A minibinder against a PilZ domain-containing protein from Gammaproteobacteria

Target sequence: MRQHDRIAFRSMFRIRVHDAASGALIGYAADVSESGLKLRCDVLLEVDSLLDLRLRMRDREDRMRVAEVKMRCVWARENAQTGQYEAGLKLELPSVTFNELMNELRAGRRTPAPG

Starting minibinder, 75 residues: MKDYTLIFDYDIDYDFEDSKDEAPVYARAALTEDGKFVKAKKFQEKFPKELAKKKVEEIKQERLKIKDELIKELQ

Modelled complex:
């Protein structure tokens, strides 16, 4: 049992971000919106680079959800304390599977997260 | 005198779809010097699902050895 009171938000599911071609784990989504995500990873992404990604998440019914997306890196920065990087990624093209993943996240929260 | 700290993180992917019996273990041991990142050692290997937690615990038990090794590599 945790010592501190928690804010009454649903816990975020861990969303793993993989390179679509190689399958390699690139990092984790720190947040997600209708138009993209913030990535936490171990490499510095190049701004304006295009990435083909697979996002993997367990939904509330313990089913694996997979989204296939093409995203553009809009910004990237280093956390000098951890040596990890953050990147803002934006959908380059509409993605049906990303919309489905977002619908699962909204249903799990009962209220859409602001973007 | 420098203040060295090791930050340890891990992830066991029990849902990896390419193997029903195995899970990849990802671990990162990051050395900081006076609160700033210097270097890290990363681990990535698949293990039988029932042994993955044991492997992570083994890495944790070796934290001081890993820290000392990383410090030596700076010199």
């Amino acid at each position: 049992m945790r010592q501190h009171d928690r804010i009454a938000f649903r816990s975020m599911f861990r969303i793993r971000v993989h390179d679509a071609a190689s399958g390699a784990l690139i990092g984790y989504a720190a947040d997600v919106s209708e138009s993209g995500l913030k990535l936490r990873c171990d490499v510095l992404l190049e701004v304006d680079s295009l990435l083909d990604l697979r996002l993997r998440m367990r939904d509330r019914e313990d089913r694996m959800r997979v989204a296939e997306v093409k995203m553009r890196c809009v910004w990237a920065r280093e956390n000098a304390q951890t040596g990890q990087y953050e990147a803002g990624l934006k959908l380059e093209l509409p993605s049906v599977t990303f919309n489905e993943l977002m619908n699962e996240l909204r249903a799990g929260r009962r209220t859409p997260a602001p973007g | 005198m420098k203040d060295y700290t090791l930050i340890f993180d891990y992830d066991i992917d029990y849902d990896f779809e390419d193997s029903k019996d195995e899970a990849p273990v990802y671990a990162r041991a990051a050395l900081t010097e006076d609160g700033k990142f210097v270097k890290a050692k990363k681990f990535q290997e698949k293990f039988p699902k029932e042994l993955a937690k044991k492997k992570v615990e083994e890495i944790k038990q070796e934290r001081l050895k890993i820290k000392d090794e990383l410090i030596k590599e700076l010199q």

The site spans several target strands and their neighbouring loops. One part is basic: target Arg14, Arg16, Arg54, Arg56 and Arg58 form salt bridges with an acidic run in the binder, made of Asp11 on the first strand and Asp13, Asp15 and Glu17 in the following loop. On the binder's second strand, Tyr26 rests against target Leu25 and Arg28 pairs with target Asp42. Binder Phe37, on the third strand, meets the target stretch from Ala80 to Gly83. All structures and outcomes here are model predictions, and experiments might show something different.

Each trial applies one or more binder mutations to the current lead, which at first is the starting design.

Trial 1. F8A leaves the modelled interaction about the same. Neither the phenylalanine nor the alanine holds a lasting contact with the target from this first-strand position. The binder shifts its placement, but the ring appears dispensable in this design. The mutation is not kept.

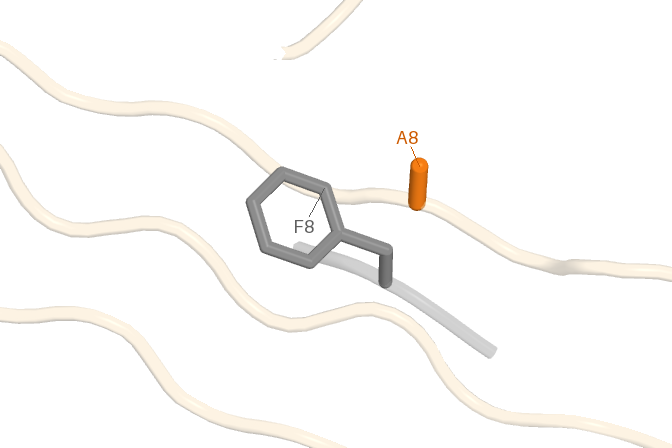
F8A, with the old side chain in gray and the new in orange; target residues, blue in these close-ups, are here too distant to appear. Throughout, dashed lines are the polar contacts of just the one model drawn; some don't hold up in repeat predictions, and the text doesn't count them.

Trial 2. With Q44N, the design performs on a par with the current lead in silico. The mutation shortens a third-strand amide by one methylene, and neither version engages the target steadily. Binder Tyr10 gains a contact with target Ile7, to no evident benefit, and the starting design stays.

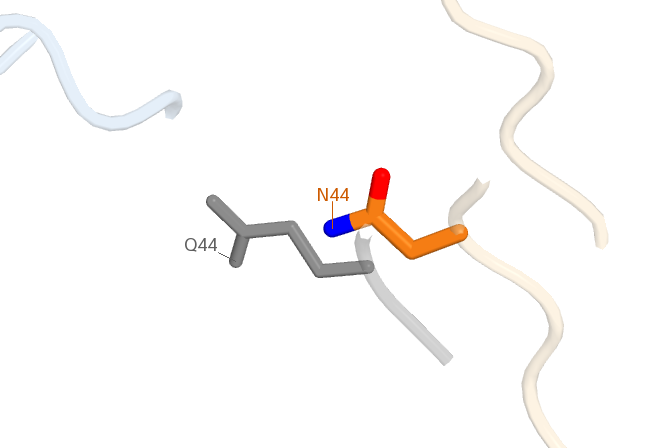
Q44N, with no target residue near enough to draw.

Trial 3. Y10R makes the modelled interaction much weaker. Binder Tyr10, on the first strand, only grazes target Arg14, yet the arginine variant cannot be placed on the target with confidence. A positive charge may be unwelcome beside the target's arginines, or the ring may support the binder's own fold.

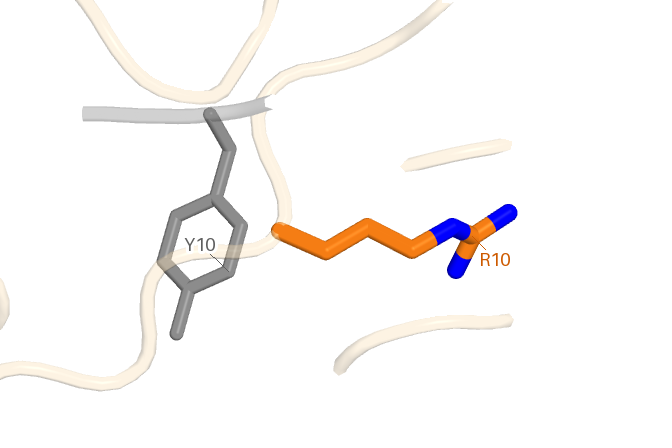
Y10R overlaid on the earlier pose, with no target residue in range.

Trial 4. Y10A, I12T, F16L and G35P together underperform by a wide margin in silico. The original binder residues make only glancing contacts, with target Arg14, Arg16, Arg56 and Gln81 respectively, and the variant has no reliable binding mode. Smaller hydrophobic groups and a proline in place of a flexible loop glycine could disturb the binder's shape, though no single mutation can be blamed.

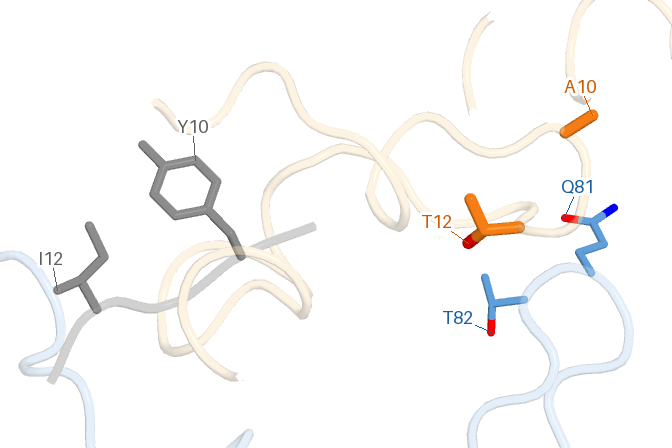
I12T and Y10A overlaid on the earlier pose, with target Gln81 and Thr82.

Trial 5. Under Y10Q, I12R, F16M and R28E, the modelled interaction gets far weaker. Binder Arg28 normally forms a salt bridge with target Asp42, hydrogen-bonds to the backbone of target Thr82 and lies against target Gln84. Glutamate would set one carboxylate against another, a plausible reason why no convincing complex emerges. The other mutations replace marginal contacts but may contribute, particularly I12R, which brings a positive charge near target Arg16.

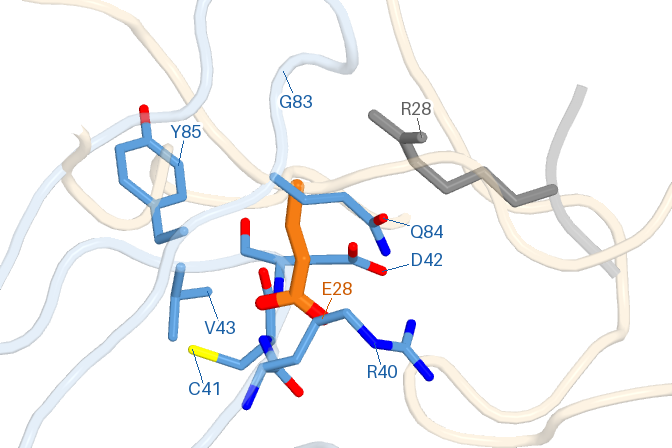
R28E overlaid on the earlier pose, among target residues including Arg40, Asp42 and Gln84.

Trial 6. The pair Y26M and R28L underperforms heavily in silico. The second strand gives up both the ring that covers target Leu25 and the charge that answers target Asp42, and the binder's position becomes uncertain. Leucine can supply neither a salt bridge nor a side-chain hydrogen bond, so the result fits a need for arginine here, although the lost tyrosine could matter as much.

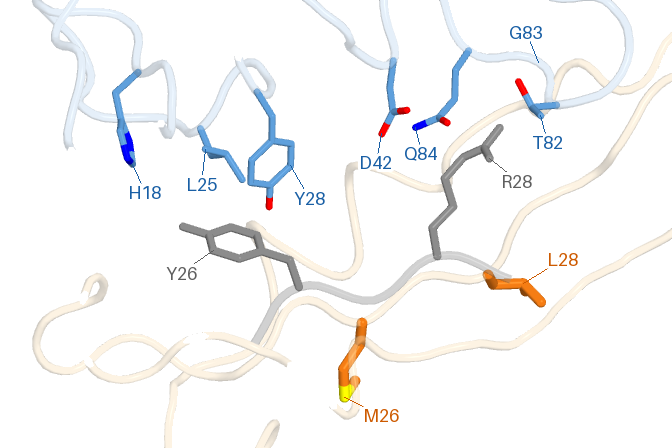
R28L and Y26M overlaid on the earlier pose, near target Leu25, Asp42, Thr82 and Gln84.

Trial 7. Combining D13E, E17D, K36M and K42T greatly weakens the modelled interaction. In the current lead, binder Asp13 bridges target Arg16 and Arg56, binder Glu17 pairs with target Arg54, and the two third-strand lysines are peripheral. The variant finds no dependable placement even though both acids keep their charge. Their reach may therefore matter, but the lysine mutations cloud that inference.

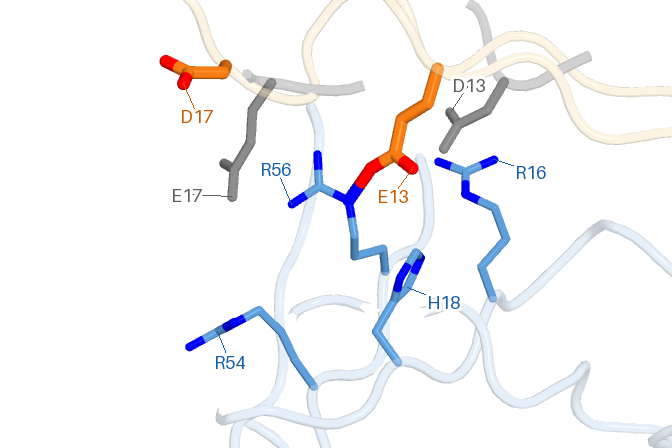
D13E and E17D, with target Arg16, His18, Arg54 and Arg56.

Trial 8. F37Q alone falls far short of the current lead in silico. Binder Phe37 shares a main-chain hydrogen bond with target Ala80 and lies over target Thr82 and Gly83. Glutamine could in principle make the same backbone bond, yet no well-defined complex is predicted. This points to the side chain: a flat ring probably suits the backbone surface that a glycine leaves exposed.

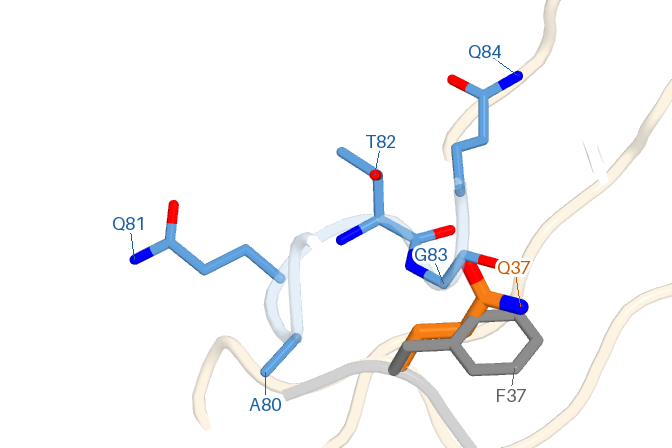
F37Q overlaid on the earlier pose, beside target Ala80 through Gln84.

Trial 9. F16Y makes no appreciable difference to the modelled interaction. The binder moves, but either ring at this loop position merely brushes target Arg56, and the added hydroxyl finds no steady partner on the target. The starting design remains the current lead.

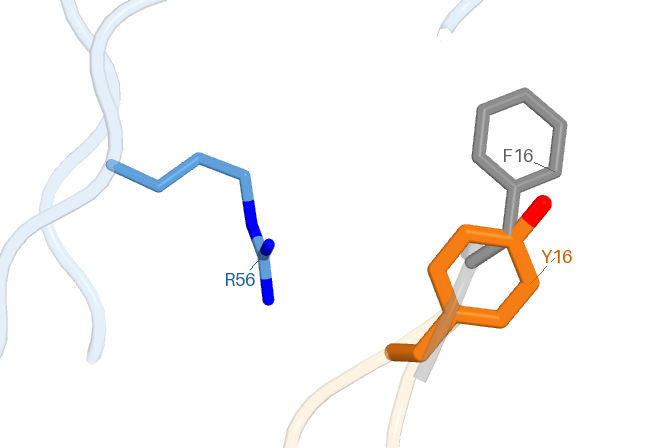
F16Y, with target Arg56.

Trial 10. The variant carrying L6I, D9A, K41L and Q44N outperforms the starting design in silico and becomes the current lead. None of these positions, on the first and third strands, has a stable target contact before or after. The binder repositions, however, and its Ile12 gains a backbone hydrogen bond to target Arg16. Isoleucine favors strands and aspartate generally does not, so a better-formed first strand is one possible cause. Q44N was neutral alone, and the credit cannot be divided further.

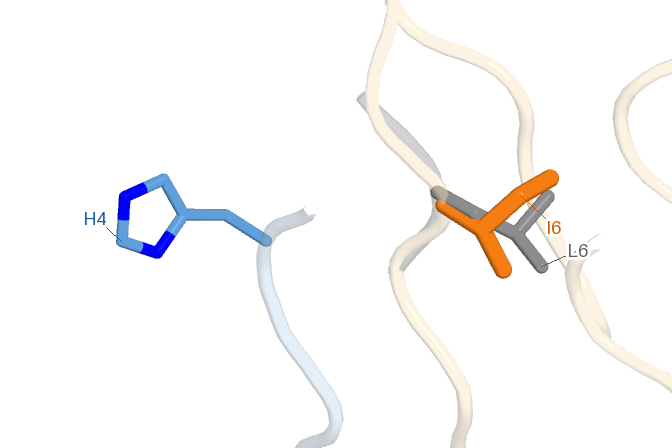
L6I near target His4, with the old binder overlaid on the new pose.

Trial 11. I7M, Y26I, K60D and R63D leave the modelled interaction much weaker, with no trustworthy placement. Binder Ile7 only skims target Ile7, and the helix residues Lys60 and Arg63 of the binder have no lasting target contact. Binder Tyr26, against target Leu25, is the clearest interface residue replaced, as in trial 6, but two charge reversals in the helix could also unsettle the fold.

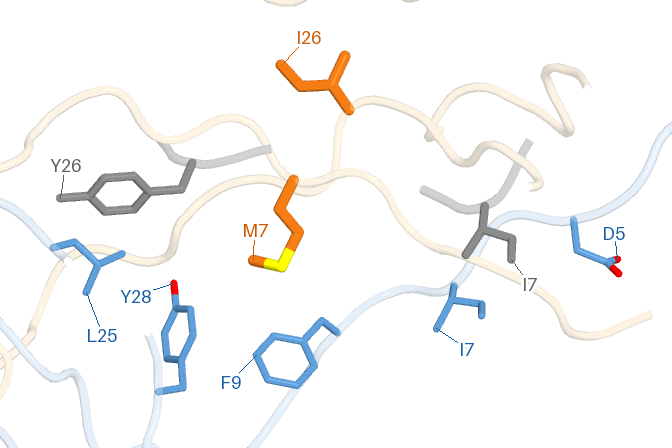
I7M and Y26I overlaid on the earlier pose, with target Asp5, Ile7, Phe9, Leu25 and Tyr28.

Trial 12. With I59M the modelled interaction gets stronger, and the mutation is carried forward. Neither side chain at this helix position engages the target. The new contacts come from binder Ile6, which now touches target Asp5 and makes backbone hydrogen bonds with it and with target Arg6. The effect is presumably indirect, perhaps because flexible methionine changes how the helix supports the strands.

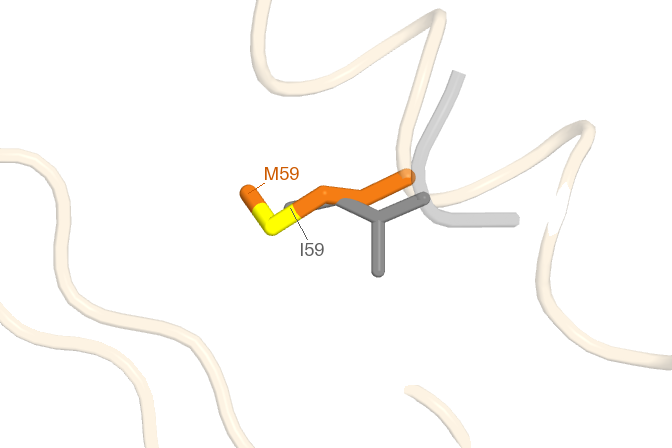
I59M, with no target residue close enough to show.

Trial 13. I7T outperforms the current lead in silico and is adopted. Binder Ile7 has faint contacts with target Arg6 and Ala8, while threonine, also branched but more polar, has none that persist. In the binder loop, Asp15 settles against target Arg58, and Phe16 against target His18 and Gly23. Meanwhile binder Ile6 releases target Asp5, and binder Ile12 loses its hydrogen bond to target Arg16. A closer fit at the loop seems to outweigh these losses along the strand.

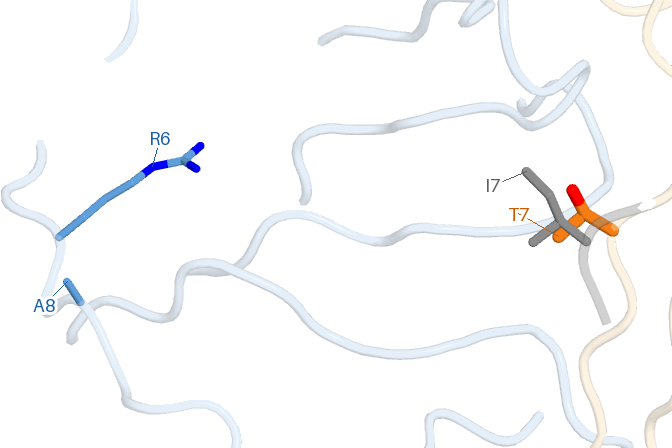
I7T, with target Arg6 and Ala8.

Trial 14. Y26K with F37Y underperforms severely in silico, and the binding mode is left unresolved. By now binder Tyr26 lies against target Leu25 and Asp42 and hydrogen-bonds to target Asp42 and Gln84. Lysine might pair with the aspartate but offers no broad ring to the leucine. At binder position 37, an added hydroxyl may crowd the target loop. Either mutation, or both, could be responsible.

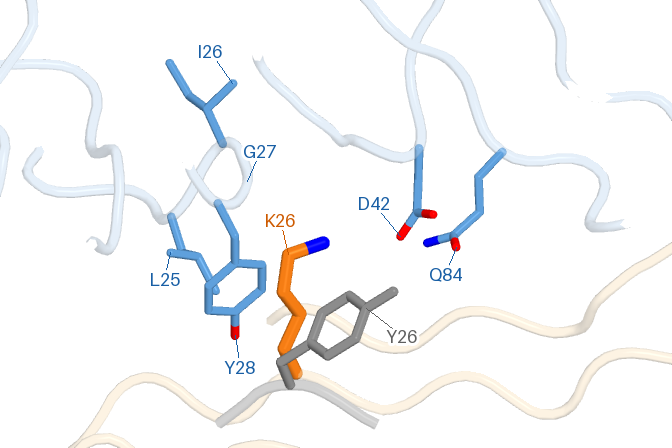
Y26K overlaid on the earlier pose, near target Leu25, Tyr28, Asp42 and Gln84.

Trial 15. F37L weakens the modelled interaction sharply. Leucine still reaches target Thr82 and Gly83 and adds target Gln81, but the binder shifts and the main-chain bond to target Ala80 disappears. Binder Phe16 leaves target His18 and Gly23, and binder Glu17 loses its salt bridge to target Arg56. New contacts from binder Thr5 and Ile6 to target Arg6, Ile7 and Ala8 do not compensate. Taken with F37Q, this suggests that the position needs the shape of phenylalanine as well as its hydrophobicity.

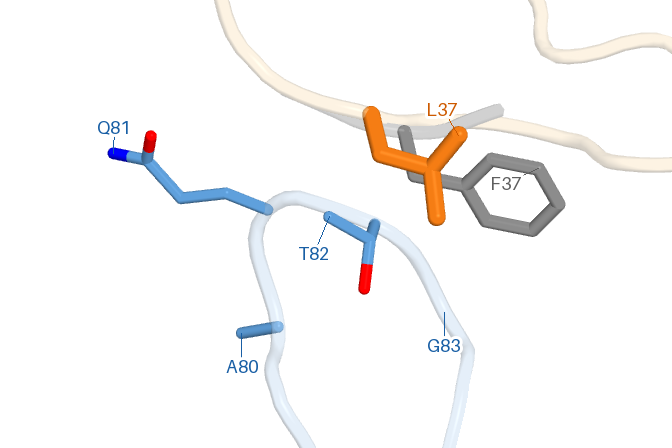
F37L beside target Ala80 through Gly83, with the old binder overlaid on the new pose.

Trial 16. K42L and R63F together strengthen the modelled interaction, and both enter the current lead. On the third strand, binder Leu42 rests against target Asp42 as the lysine did. That lysine made no salt bridge, so its hydrocarbon portion may have been all the contact required. Binder position 63, in the helix, remains without a steady target partner. Binder Tyr26 gains target Phe13, while binder Phe16 and Lys46 lose target Gly23. The share of each mutation is unknown.

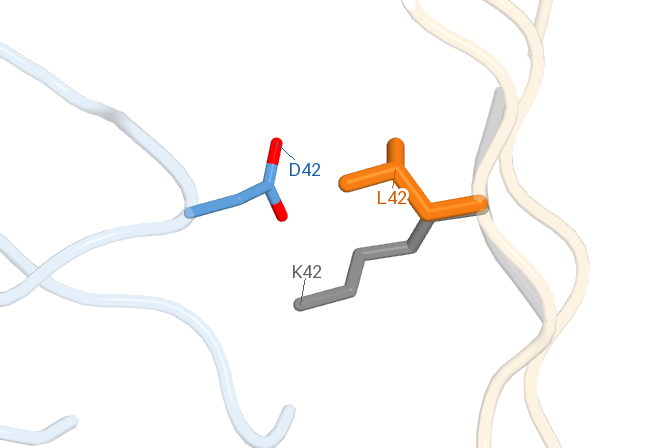
K42L and target Asp42, with the old binder overlaid on the new pose.

Trial 17. A9D plus N44D underperforms markedly in silico, yielding no credible complex. Binder Ala9 sits at the edge of target Phe13, and binder Asn44 now hydrogen-bonds to the backbone of target Leu25. If the amide is the donor in that bond, aspartate cannot replace it. Restoring the original aspartate at binder position 9 also puts a charge near an aromatic ring, and the trial does not separate these possibilities.

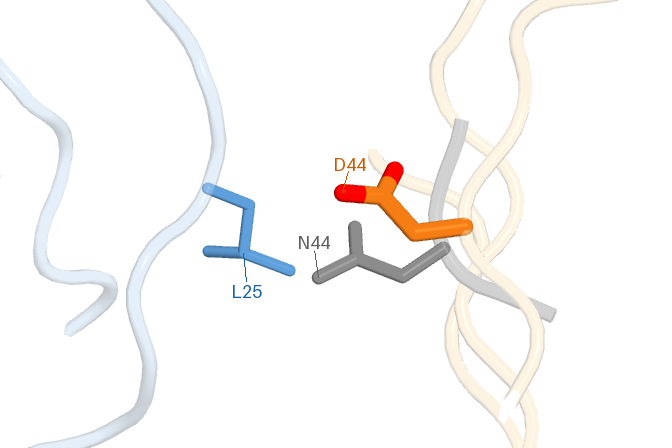
N44D overlaid on the earlier pose, with target Leu25.

Trial 18. After F8I, the modelled interaction is far weaker. Locally the isoleucine does more: where binder Phe8 only grazes target Ile7 and Ala8, it lies against target Ile7 and Phe9 and makes main-chain hydrogen bonds with target Ala8 and Arg10. However, binder Glu17 and Asp18 lose their salt bridges to target Arg56 and Arg54, respectively. Since F8A was tolerated in the starting design, the likelier problem is less the missing ring than a strand pairing gained at the acidic loop's expense.

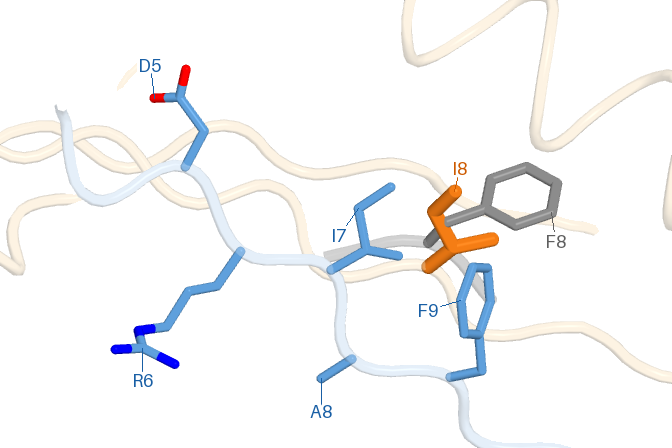
F8I, with target Asp5 through Phe9.

The best design overall is that of trial 16. It carries L6I, I7T, D9A, K41L, K42L, Q44N, I59M and R63F, far outperforms the starting design in silico, and has a confidently predicted interface.

Final sequence: MKDYTITFAYDIDYDFEDSKDEAPVYARAALTEDGKFVKALLFNEKFPKELAKKKVEEMKQEFLKIKDELIKELQ

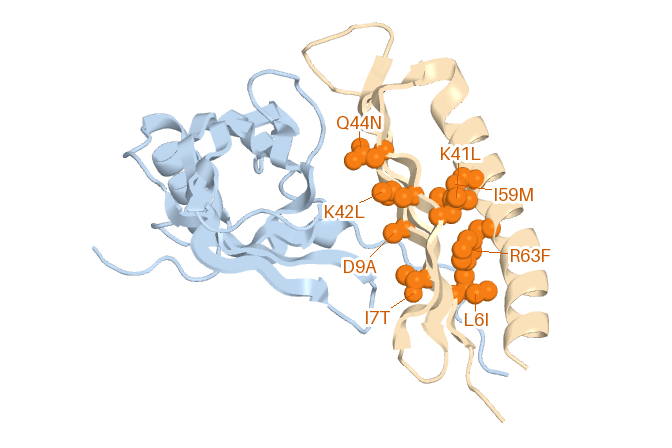
The final complex, with the target in pale blue, the binder in pale orange and the side chains that differ from the start as orange spheres.

For this target, the predictions favor an acidic binder segment facing the arginines. Binder Asp11 pairs with target Arg16 and hydrogen-bonds to target Tyr28. Binder Asp13 bridges target Arg16 and Arg56, and binder Asp15, Glu17 and Asp18 pair with target Arg58, Arg56 and Arg54, respectively. Beside them, binder Phe16 and Pro24 provide nonpolar surface for target His18.

They also favor phenylalanine at binder position 37, over target Thr82 and Gly83, the preference best supported by single mutations. Tyrosine at binder position 26 offers a ring to target Phe13, Leu25 and Tyr28 and hydrogen bonds to target Asp42 and Gln84. Binder Arg28 complements target Asp42, binder Leu42 lies alongside it, and binder Asn44 and Lys46 bond to the target backbone at Leu25 and Ser22. Support for these positions rests on contacts and combined mutations, so it is less direct.

The predictions argue against arginine at binder position 10 and, more tentatively, against changing the length of the loop acids or placing acids at binder positions 9, 28 and 44. They also disfavor extra contacts with the target's N-terminal segment when these cost salt bridges in the acidic loop. The predicted gains come from mutations at the rim of the interface or away from it, with the central charged and aromatic residues left in place.